Client: What chemical problem does this site on the CBM-cenC domain-containing protein from Photorhabdus pose for a minibinder?

The target sequence is: MNVQEILDNEDYSGNKKNSHKELVNGSFNEGYNGWRIPVPETVKILSENEINFLRVQSVTGSGVIDQIIEGLEPNTKYKLTGTARLSAESSAAYFGLQNRTSGPESFAVNSTNFTTGTIELSTDEEGLLRVYLLKDQIGPRPSGATADFTGFILEKA

The starting binder is: MSEEDEEIKRRLRELAKRYWEKARKEGKIEFSEEDRREFKEEAKKILGGKVSEEKIEKVLSILDAMAGIPSDARLDRVFDFLLSV

Consultant: The site mixes greasy side chains with charges and exposed loop backbone, so a binder must cover nonpolar patches without stranding polar groups. The structures and outcomes here are model predictions, and experiments might show otherwise.

Client: What happens on changing binder isoleucine 29 to valine and valine 78 to isoleucine?

Consultant: Predicted binding is far weaker. Ile29, in a loop, rests against target Arg130, while Val78, in helix 4, grazes target Thr60 and Gly61. The mutant has no reliable placement, so neither mutation can be singled out.

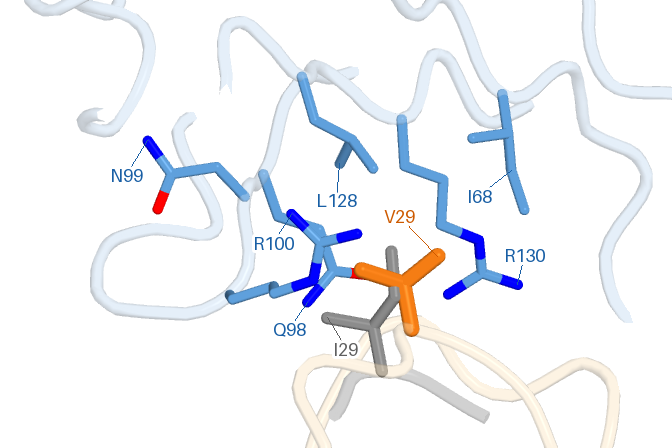
Isoleucine 29 to valine, with the old side chain gray, the new one orange, and target residues, including Gln98 and Arg130, blue. Only one of the repeated predictions is pictured each time, with dashes for its possible hydrogen bonds; the description keeps to bonds found in a majority of the models.

Client: And arginine 24 to leucine with glutamate 30 to aspartate?

Consultant: This mutant is a much poorer predicted binder. Arg24 in helix 1 and Glu30 in the loop only brush the target, so their contacts don't explain why no dependable complex emerges.

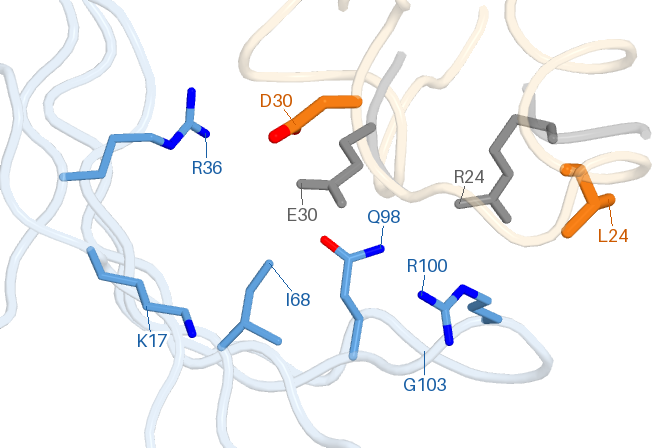
Arginine 24 to leucine and glutamate 30 to aspartate, with target Arg36, Ile68 and Gln98.

Client: How about proline 70 to valine?

Consultant: The modelled interface deteriorates. Neither residue holds a target contact, but binder Lys58 loses its packing against target Val39, while other contacts form. Proline's rigidity may help shape this loop.

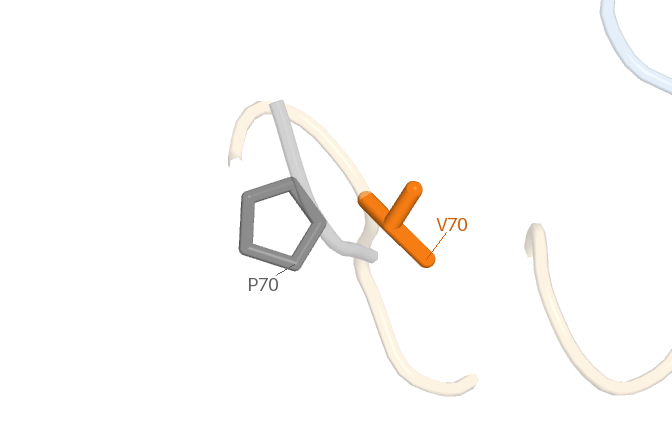
Proline 70 to valine, with no target residue close enough to draw.

Client: Serine 61 to isoleucine, together with isoleucine 69 to valine?

Consultant: The pair is predicted to bind worse. Position 61, in helix 3, still meets target Pro38, but the shorter Val69 loses target Val64, Pro104 and Tyr132. The binder shifts, dropping polar links to target Arg36 and Arg130. The lost loop packing is a plausible, unisolated cause.

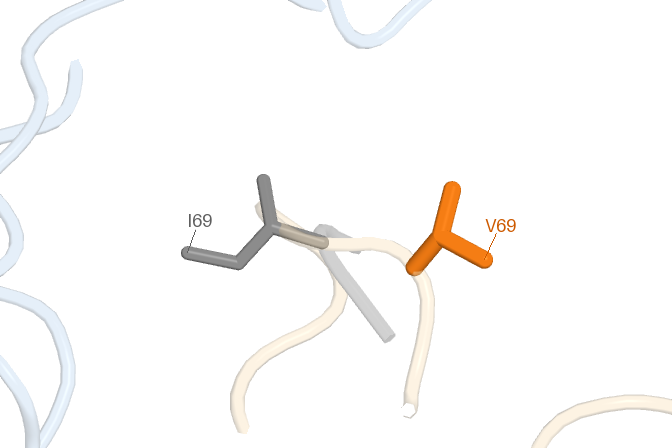
Isoleucine 69 to valine, with the old binder laid onto the new pose and no target residue within drawing range.

Client: What of serine 61 to asparagine with isoleucine 62 to threonine?

Consultant: Predicted binding is far stronger, and this becomes the parent sequence. Asn61 keeps serine's packing on target Pro38 and adds a hydrogen bond to its backbone. Thr62 trades packing on target Val39 for a hydrogen bond to target Thr60. Satisfying these polar groups probably outweighs losing the salt bridge from binder Asp64 to target Arg36, though the credit can't be divided.

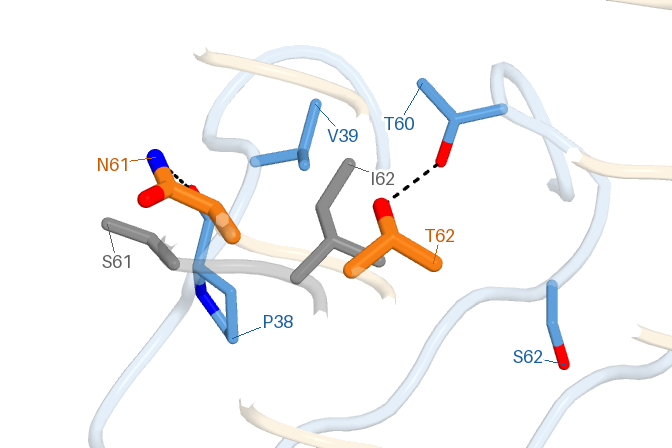
Serine 61 to asparagine and isoleucine 62 to threonine, with target Pro38, Val39 and Thr60.

Client: Alanine 73 to arginine?

Consultant: That is predicted to stabilize the complex, so it joins the parent sequence. Alanine has no lasting contact, whereas arginine reaches from helix 4 to pair with the negative charge of target Asp136. Binder Asp80 also settles against target Pro140.

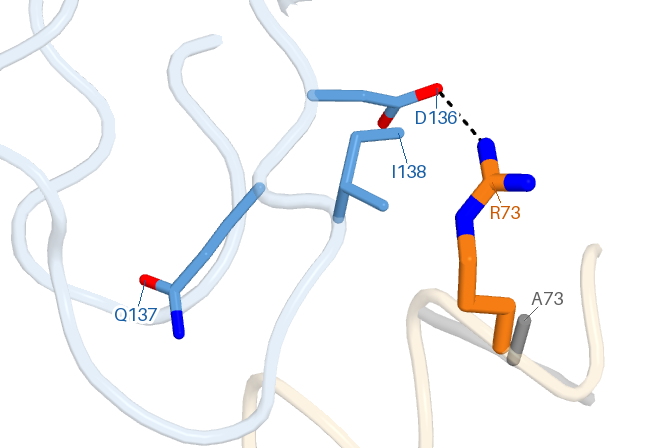
Alanine 73 to arginine, with target Asp136, Gln137 and Ile138.

Client: Lysine 58 to aspartate plus asparagine 61 to phenylalanine?

Consultant: The mutant is predicted to bind much worse, and its position becomes uncertain. In helix 3, Lys58 forms a salt bridge with target Glu41, which aspartate would likely repel. Phenylalanine cannot supply asparagine's hydrogen bond to target Pro38. Either could be responsible.

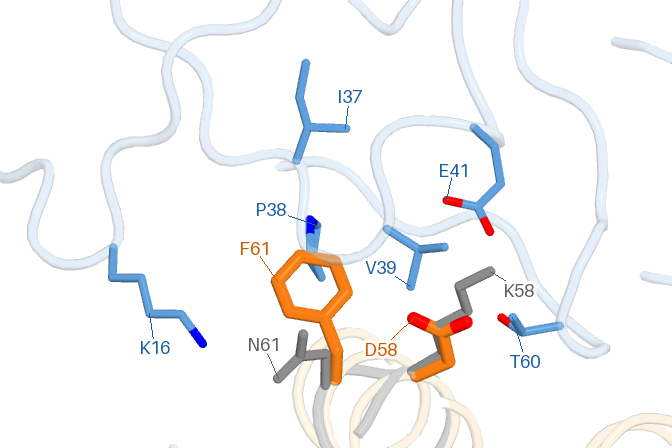
Lysine 58 to aspartate and asparagine 61 to phenylalanine, laid onto the earlier pose, with target Pro38 and Glu41.

Client: What does alanine 65 to glutamate do?

Consultant: It is predicted to destabilize the complex severely, leaving no trustworthy pose. Ala65, in helix 3, nestles against target Pro38 and Val64, its backbone hydrogen-bonded to target Arg130. Glutamate is probably too large and charged for that nonpolar space.

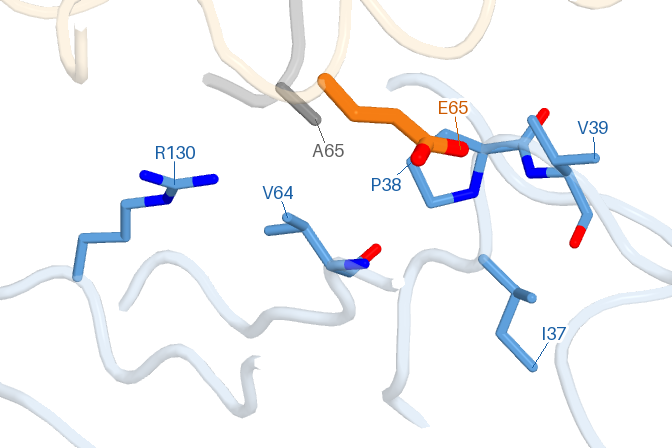
Alanine 65 to glutamate, laid onto the earlier pose, with target Pro38, Val64 and Arg130.

Client: And isoleucine 69 to tyrosine?

Consultant: The modelled interface deteriorates sharply. Isoleucine lies against target Pro104 and Tyr132; tyrosine holds neither, and binder Gly68 loses its hydrogen bond to target Gln98. Since valine also loses this packing, the spot seems to need isoleucine's particular size and shape.

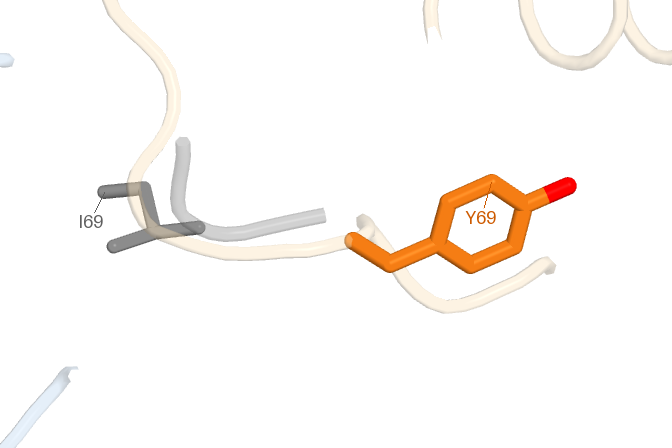
Isoleucine 69 to tyrosine, with the old binder laid onto the new pose and no target residue near enough to show.

Client: Methionine 66 to leucine?

Consultant: Predicted binding is stronger, and the parent sequence takes Leu66. At this helix 3 position, methionine only skims target Ser62 and Val64, while leucine sits against both. Its branched, less flexible side chain probably fits more snugly.

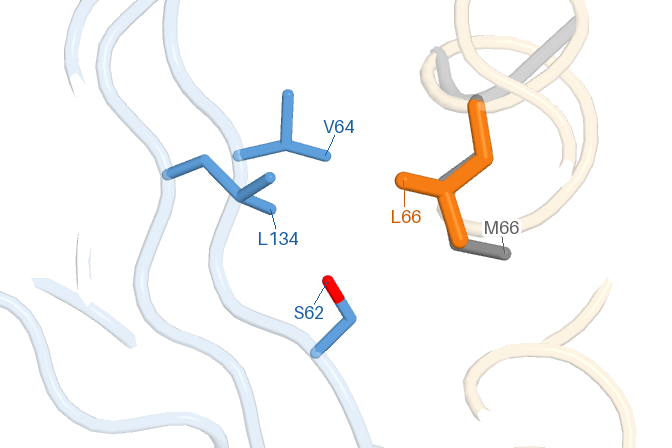
Methionine 66 to leucine, with target Ser62, Val64 and Leu134.

Client: Threonine 62 to isoleucine with arginine 77 to threonine?

Consultant: Together they make a far poorer predicted binder. Ile62 regains target Val39 but cannot hydrogen-bond to target Thr60. Arg77 lies along a target loop from helix 4, bonding to the backbone of Ile138 and Gly139; the short threonine gives up those bonds for one to target Ser62. Both losses may matter.

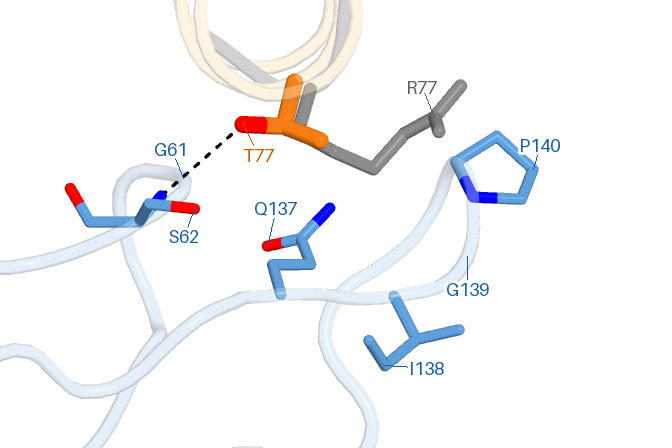
Arginine 77 to threonine, with target Ser62, Gln137, Ile138 and Gly139.

Client: Arginine 73 to alanine and valine 78 to glutamate?

Consultant: Predicted binding is weaker. Unlike valine, Glu78 hydrogen-bonds to target Thr60 and the backbone of target Gly61 and Ser62, but binder Arg77 loses its bond to target Ile138. Arg73 now only grazes the target, yet removing it reverses an earlier gain, so glutamate's own effect is unclear.

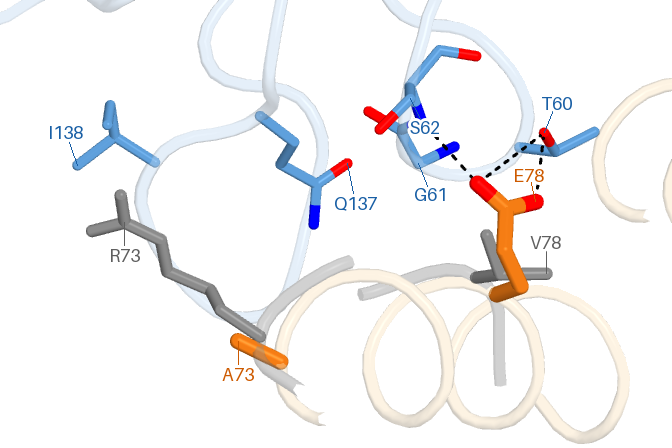
Arginine 73 to alanine and valine 78 to glutamate, with target Thr60, Gly61, Ser62 and Gln137.

Client: What about glycine 68 to glutamate?

Consultant: It is predicted to bind far worse. The backbone hydrogen bond to target Gln98 survives and the side chain adds packing there, so the contacts offer little explanation. This loop may need a backbone conformation that glycine adopts more easily.

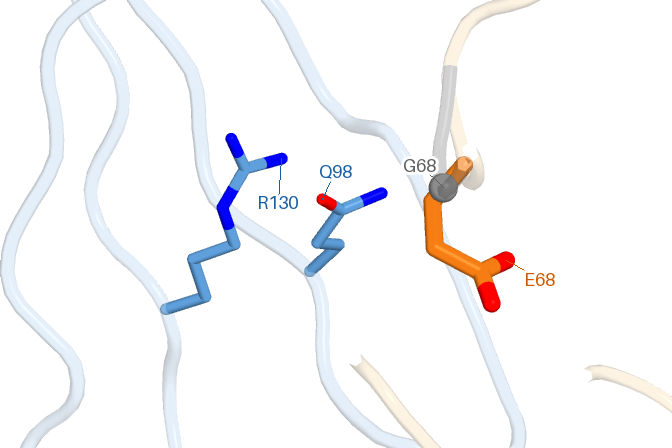
Glycine 68 to glutamate, with target Gln98 and Arg130.

Client: Isoleucine 29 to phenylalanine?

Consultant: Predicted binding is essentially unchanged, and the parent sequence keeps Ile29. The ring extends the contact from target Arg130 to Gln98, Asn99, Arg100 and Leu128. However, binder Glu30 loses a salt bridge to target Arg36, which may help cancel the benefit.

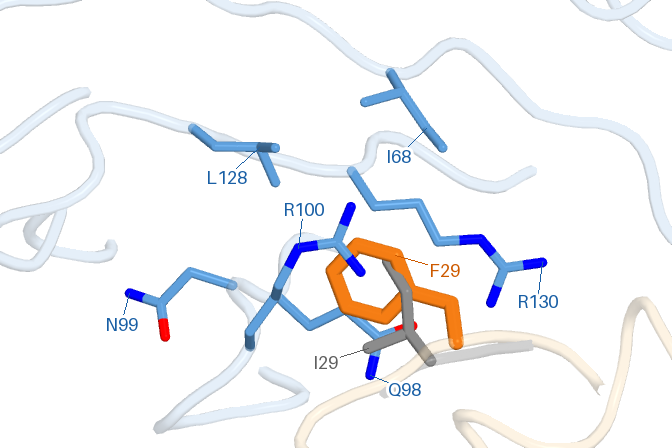
Isoleucine 29 to phenylalanine, with target Gln98, Asn99, Arg100, Leu128 and Arg130.

Client: Glycine 27 to aspartate?

Consultant: The modelled interface stays about the same, so glycine remains. Both loop residues merely brush target Arg100, and the added negative charge forms no salt bridge.

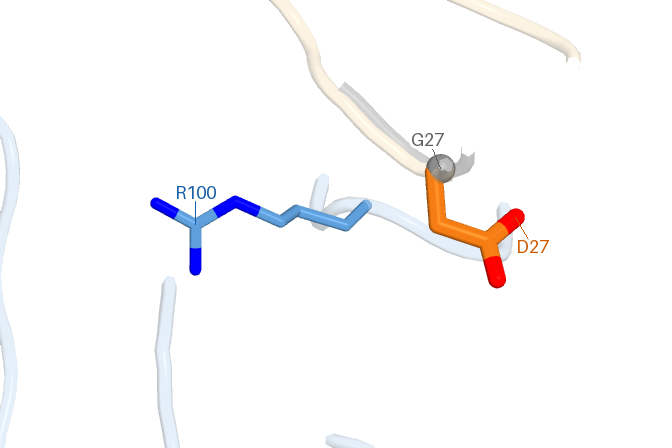
Glycine 27 to aspartate, with target Arg100.

Client: Leucine 66 to asparagine with phenylalanine 81 to histidine?

Consultant: These are predicted to destabilize the complex greatly, and no convincing arrangement remains. Leu66 covers target Ser62 and Val64, and Phe81, in helix 4, covers target Thr60. Both replacements are more polar and probably pack less well, though their effects can't be separated.

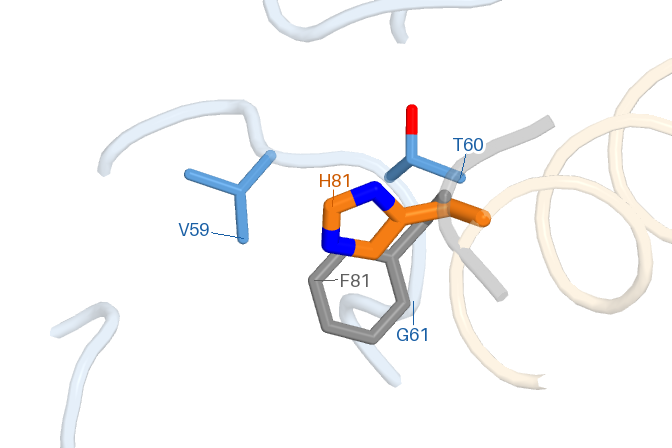
Phenylalanine 81 to histidine, with target Val59, Thr60 and Gly61.

Client: Which design comes out best?

Consultant: The parent sequence carrying Asn61, Thr62, Leu66 and Arg73. It is a far better predicted binder than the start, with a confidently modelled interface.

Its sequence is: MSEEDEEIKRRLRELAKRYWEKARKEGKIEFSEEDRREFKEEAKKILGGKVSEEKIEKVLNTLDALAGIPSDRRLDRVFDFLLSV

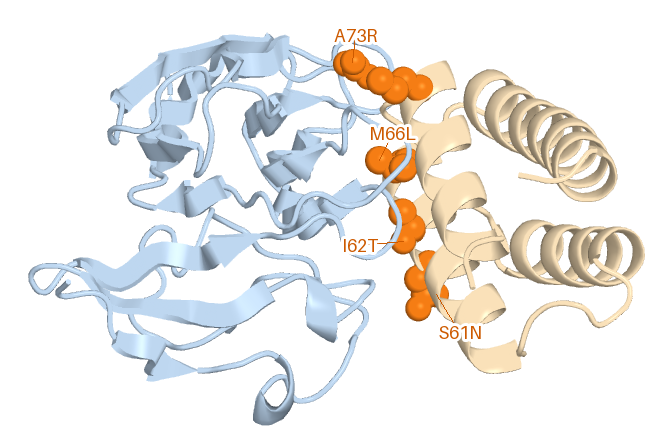
The whole final complex, with the target pale blue, the binder pale orange, and side chains that differ from the start as orange spheres.

Client: So what does this target want from a binder?

Consultant: The predictions favor a closely fitted nonpolar center: small Ala65 and branched Leu66 over target Val64, and Ile69 against target Pro104 and Tyr132, with Gly68 and Pro70 kept in the loop. Around it, they favor hydrogen-bonding Asn61 and Thr62 at target Pro38 and Thr60, and positive side chains: Lys58 facing target Glu41, Arg73 and Arg74 near target Asp136, and Arg77 along the target's loop backbone. Phe81 covers target Thr60, though the evidence for 58, 61, 62, 77 and 81 comes from paired mutations, and 74 is never varied.

They disfavor glutamate at 65 or 68, valine at 70 and resizing 69, while 27 and 29 tolerate some change. Extra contacts alone do not ensure stronger predicted binding.